The nanobody in this study covered a mostly polar patch of β-strands, together with an adjoining loop, on an RT0821/Lpp0805 family surface protein from Cupriavidus. Lysines and arginines were prominent there, offering both positively charged tips and long hydrocarbon stems for a binder to engage.

The target, possibly a single domain of the full protein: MTSRNLLTALALCATLSGVTTPVDAYFEHPLSGTVIGSMNKTEKDELLRAVNGVLDDGADRTAVPWSYPATGSRTEIKGKLTPIKSTTDQGQSCRQLNIRLQRAQKSGNWTGWFCKQSDGRWLSRKVPN

The starting nanobody (VHH), of 125 residues: EVQLVESGGGLVQPGGSLRLSCAASGFTVSIYDMAWFRQAPGKEREGVSGISSFFGSTYYADSVKGRFTISSDNAKNTVYLQMNSLRPEDTAVYYCARSDYFTPEGFFSSPFDYWGKGTLVTVSS

A model of the two together, with the target as the first chain:
């Protein structure tokens, strides 16, 4: 069995075991059809800052409310960021995070794992339960 | 310490009304998802109604829509379930519960890890 060459050669997404993606790429792809798809760059950047802050400093099972105010014709975005579990996997600090967003009548709800890299960035990947 | 204390259960005739209260302490109800579940003798526990005050959302099981109303008084840190047009099949122990996060499977499929001890509602002639 060839280890990773077939899947990487086809440029498949980061759903493959052992493949990681940056947090921002994770949000663009898996959340694009929800509230995230309605957000501009500034709104996404502020959400990403909040997500990274919660991954760095938030307590497990403690919901962290977040919002981005209405500006002009753009409606308010409300969010709740809740770390669920924290573990060490493959020598990395890993956290499961629930992200719930609402904007007007749209809502989104996602749960995923992120693991802290040696450079301090959080990357999405699968973590065994 | 998270505590949930239900009250307001009792015996009522069919067609009657009751209002259940869930007084919460150790956390702010408006930040978390709160729900009422019920369990009748010999049956599995089932979701009845839920509220996400932070998002302004309410949820109802089909069997209670139009008859039950969930609300919160965030200043009193209390969640209410107004139950109208009660039927014998509404007889159950009613539990208040808190979930820390919402899952894609639906509101009542979320992990509810904090529970009250329950309050008995009996609907009988």

Residues are numbered sequentially along each chain, not by an antibody numbering scheme. All structures and changes in binding described here were computed, and none was measured. Each candidate was made from, and compared with, the best design so far, called the parent.

## Candidate 1: F54→I

In CDR2 of the nanobody, F54 lay against target residues P65, K78, G79 and K80, and its backbone was hydrogen-bonded to K78. Replacing it with isoleucine was predicted to be severely damaging. The candidate could not be placed reliably on the target, so no new contacts could be assigned. Isoleucine is hydrophobic too, but its shorter, branched side chain probably could not cover the surface that suited a flat ring.

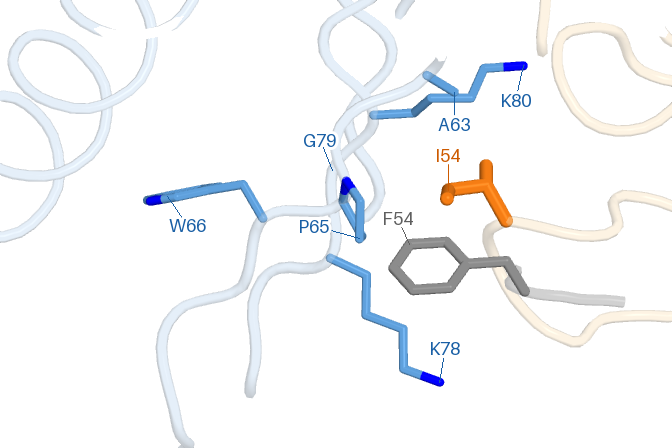
F54→I beside target residues P65, K78, G79 and K80, with the old side chain in gray, the new one in orange and the target's residues in blue. Each close-up shows one of several predicted models, with close polar atoms joined by dashes; the discussion ignores those that don't recur across predictions.

## Candidate 2: Y114→D

The nanobody's Y114, in CDR3, had no persistent contact with the target. Aspartate here was predicted to be tolerated, and the parent was retained. D114 formed a salt bridge with target R61, but the nanobody's R98 now lay near that same positive charge. Nanobody Y101 also lost its packing on target T82, and F102 its backbone hydrogen bond to target N98. These costs may have cancelled the new attraction.

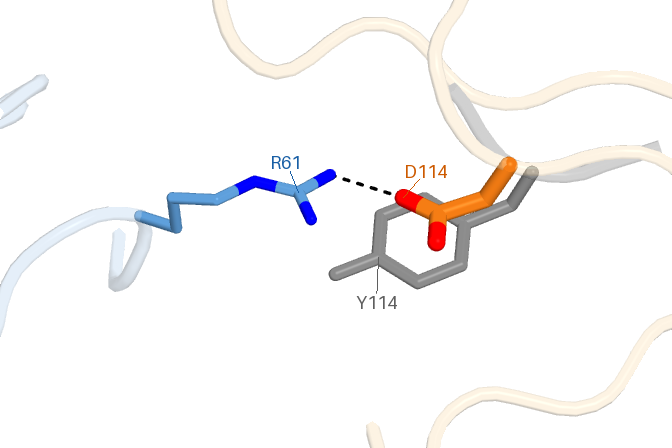
Y114→D and target residue R61.

## Candidate 3: F54→A

Alanine reduced the nanobody's F54, which rested on target P65 and K78 to K80, to a methyl group. The mutation was predicted to impair binding greatly, and no dependable model of the complex emerged. Alanine can still make a backbone hydrogen bond, so this result, like that for isoleucine, suggested that the ring itself mattered.

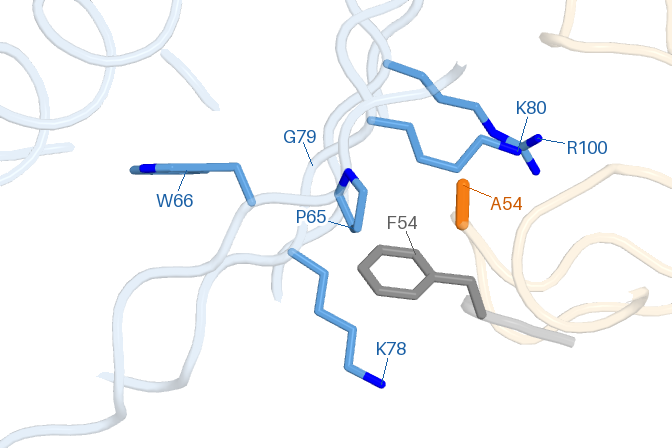
F54→A laid onto the parent's pose, near target residues P65, K78, G79 and K80.

## Candidate 4: Y101→S

Y101 of CDR3 spread across T82, I84 and N98 on the target's strands. The change to serine was predicted to be damaging. Of those partners, S101 reached only N98. Although nanobody D113 gained packing on target R61, the hydrogen bonds from nanobody Y59 to target R100 and from the F102 backbone to target N98 disappeared. Serine kept a hydroxyl group but apparently lacked the bulk to cover the nonpolar surfaces of T82 and I84.

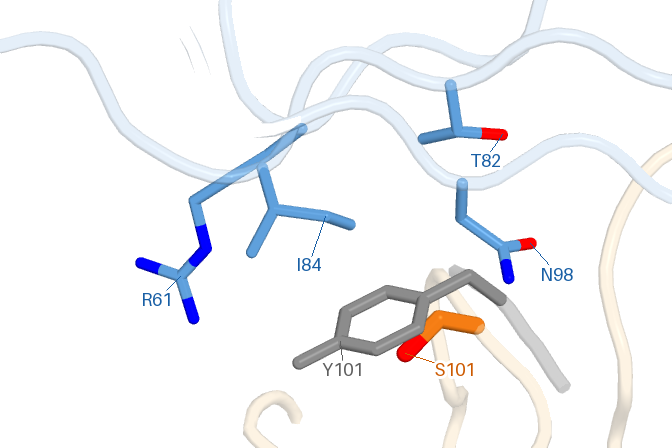
Y101→S with target residues T82, I84 and N98.

## Candidate 5: D113→W

D113, in CDR3, formed a salt bridge with target R61. Tryptophan in its place was predicted to leave binding about the same, and the parent stood. W113 packed against R61, while nanobody Y101 and F102 lost their respective contacts with target T82 and N98. An aromatic ring can associate favorably with arginine, which may have compensated for the missing charge pair.

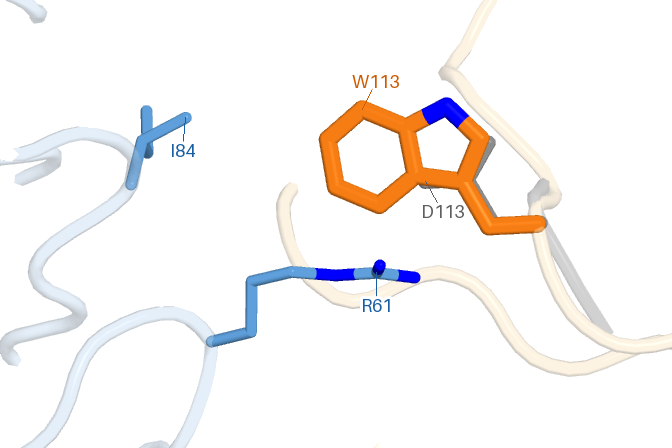
D113→W near target residues R61 and I84.

## Candidate 6: S52→T

The nanobody's S52, in CDR2, was hydrogen-bonded to target R100. Threonine adds only a methyl group, yet it was predicted to be highly damaging, and the candidate's position on the target became uncertain. Since the hydroxyl was still present, a plausible explanation is that the methyl crowded its neighbors or turned the hydroxyl away from R100.

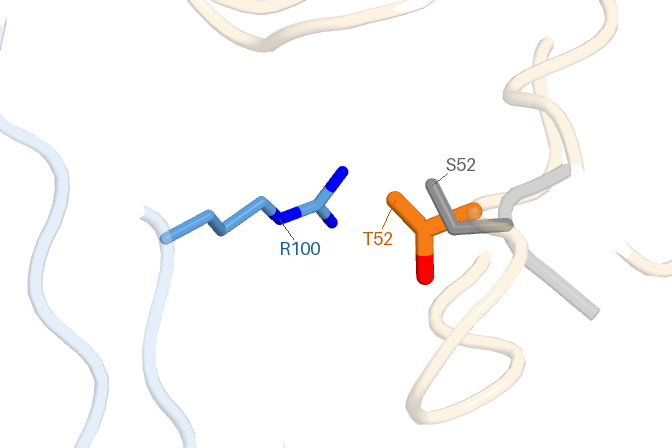
S52→T laid onto the parent's pose, next to target residue R100.

## Candidate 7: D33→E

In CDR1, D33 made salt bridges with target K80 and R100. Lengthening it to glutamate was predicted to improve binding, and this candidate became the parent. E33 kept the same partners. In the nanobody's CDR3, P104 gained packing on target N109, while the backbone hydrogen bonds from D100 to target T82 and from F102 to target N98 were lost. The extra methylene may have let the acid meet the basic side chains at a better angle, although the contacts alone did not establish this.

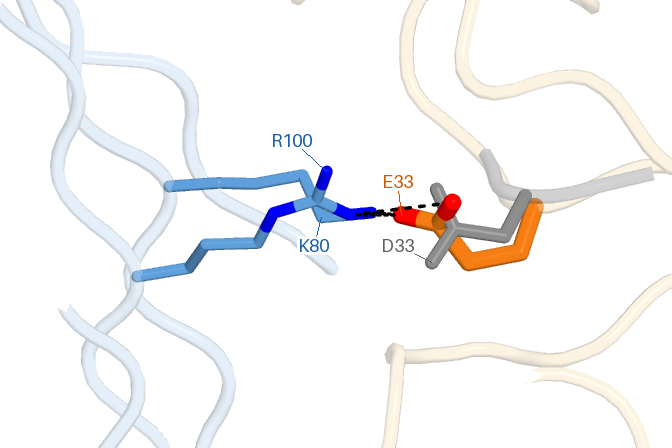
D33→E with target residues K80 and R100.

## Candidate 8: D113→W

Tryptophan again replaced the nanobody's D113, the salt-bridge partner of target R61, this time alongside E33. In this parent it was predicted to impair binding. W113 packed on R61 as before, but nanobody S52 lost its hydrogen bond to target R100, and P104 lost its recent contact with target N109. The large ring may have been harder to accommodate in the adjusted interface. A mutation's predicted effect can depend on the parent that receives it.

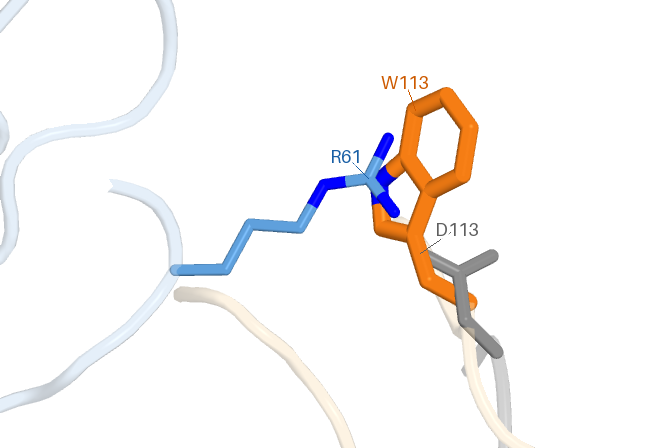
D113→W in the E33 parent, beside target residue R61.

## Candidate 9: Y101→P

Proline was substituted for the CDR3 tyrosine that covered target T82, I84 and N98. A large loss of binding was predicted, with no trustworthy pose to inspect. The loss of the broad ring was the likely cause, and proline's restricted backbone may also have distorted the loop.

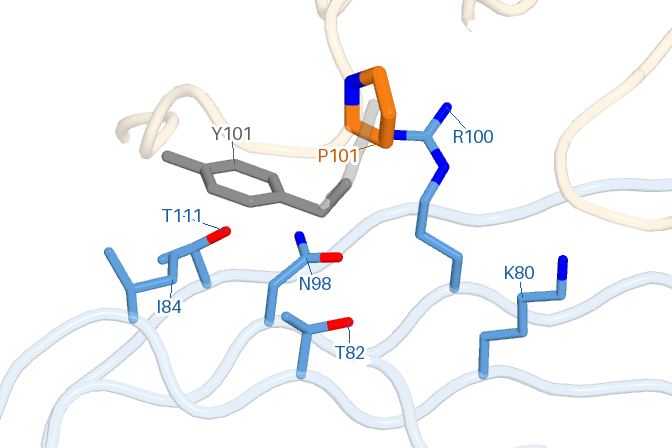
Y101→P among target residues including T82, I84 and N98.

## Candidate 10: Y101→G

Glycine removed the side chain of nanobody Y101 altogether, and with it the ring that lay on target T82, I84 and N98. This was predicted to be very damaging, and the complex could not be modelled with confidence. Serine, proline and glycine differ widely in flexibility, but all lack tyrosine's packing surface, the simplest explanation for their shared cost.

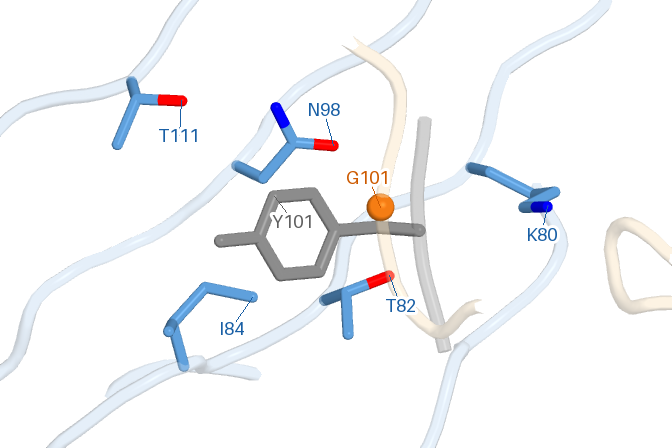
Y101→G near target residues T82, I84 and N98.

## Candidate 11: D113→L

Leucine took the place of nanobody D113, removing the charge that paired with target R61. The mutation was predicted to be tolerated but brought no advantage, so it was not carried forward. L113 packed on R61, and the other contacts were unchanged. The salt bridge thus seemed replaceable, and the trouble with tryptophan in this same parent more likely arose from size or shape than from lost charge.

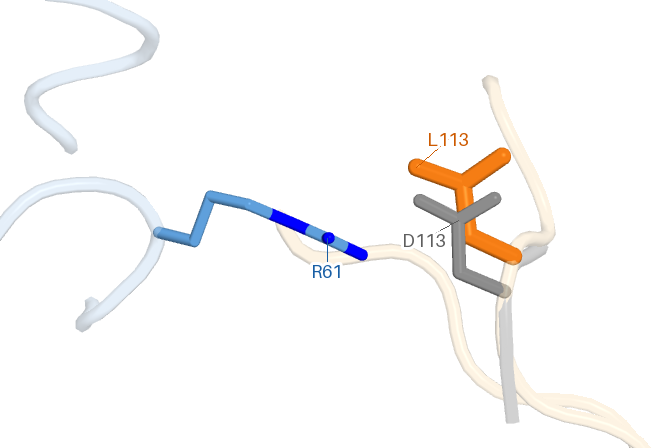
D113→L and target residue R61.

## Candidate 12: Y32→R

In the current parent, Y32 of CDR1 packed on target A63 and was hydrogen-bonded to its backbone. Arginine was predicted to impair binding severely, and it left no convincing arrangement of the complex. The mutation removed a ring and introduced a positive charge near target R61 and K80. Either could have been responsible.

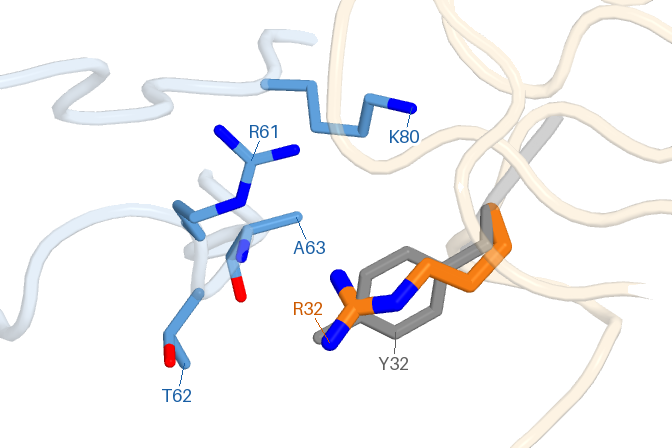
Y32→R laid onto the parent's pose, with target residues R61, T62, A63 and K80.

## Candidate 13: T103→S

T103, in CDR3, only grazed target N109. Trimming it to serine was predicted to be advantageous, giving a new parent with both E33 and S103. The serine's own contact remained marginal, but neighboring P104 gained packing on target W110, while nanobody F54 lost contact with target G79. The benefit was probably indirect, with removal of the methyl branch letting the loop settle against the strand.

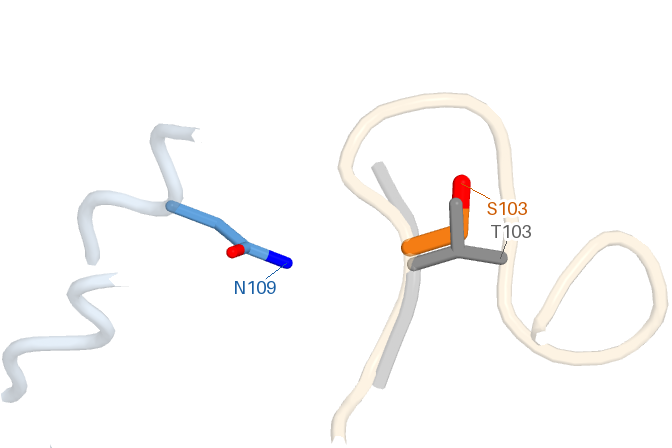
T103→S beside target residue N109.

## Candidate 14: P104→H

The nanobody's P104 now rested on target N109 and W110. With histidine there, the predicted effect was damaging, and the parent was kept. H104 merely brushed N109 and no longer packed on W110, and nanobody Y101 lost contact with target T82. Proline probably supplied both a compact nonpolar surface and a constraint on the loop, neither of which histidine could match.

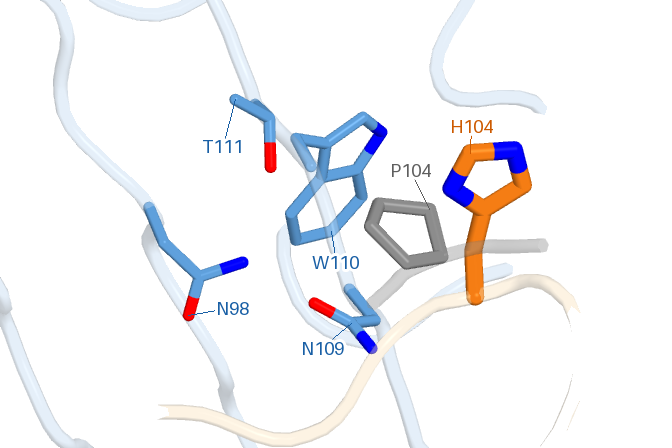
P104→H with target residues N109 and W110.

## Candidate 15: F102→V

F102 of CDR3 packed on target R100, and its backbone was hydrogen-bonded to target N109. The smaller valine was predicted to improve binding and was adopted. V102 preserved both interactions, and nanobody D100 gained a backbone hydrogen bond to target K80. The ring was evidently dispensable here. Valine favors an extended backbone, which may have helped this stretch lie against the target's strands.

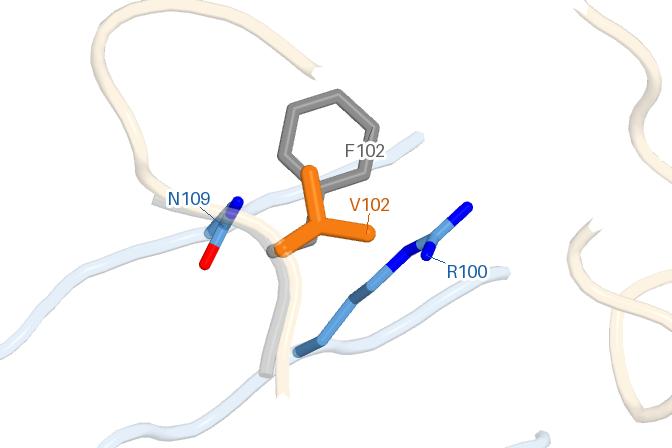
F102→V with target residues R100 and N109.

## The resulting nanobody

The best design carried D33→E + T103→S + F102→V. It was predicted to bind far better than the starting nanobody, and its interface was modelled with confidence.

Its sequence: EVQLVESGGGLVQPGGSLRLSCAASGFTVSIYEMAWFRQAPGKEREGVSGISSFFGSTYYADSVKGRFTISSDNAKNTVYLQMNSLRPEDTAVYYCARSDYVSPEGFFSSPFDYWGKGTLVTVSS

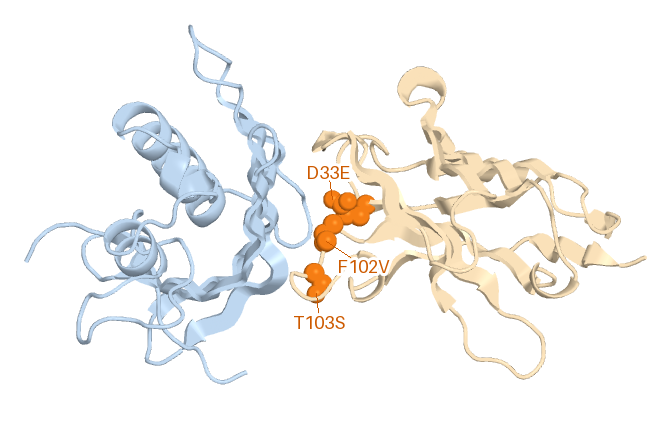
The whole final complex, with the target in pale blue, the nanobody in pale orange and the side chains that differ from the start as orange spheres.

At the center of this site, the predictions favored an acid at nanobody position 33, preferably glutamate, to pair with target K80 and R100. Nanobody S52 and Y59 also hydrogen-bonded to R100, and F55 packed across the target's K78 to K80, R100 and Q102. Around these, the predictions favored keeping the nanobody's aromatic rings: F54 on target P65 and K78, Y32 on A63, and Y101 on T82, I84 and N98.

Toward target N109 and W110, they favored a compact CDR3 stretch of V102, S103 and P104. Target R61, contacted in the final model by nanobody D100, D113 and Y114, was more permissive: leucine could stand in for D113, and an extra acid at 114 brought no gain. The changes to avoid, by these predictions, were smaller side chains at nanobody positions 54 and 101, branching at 52, arginine at 32, histidine at 104 and, once E33 was present, tryptophan at 113.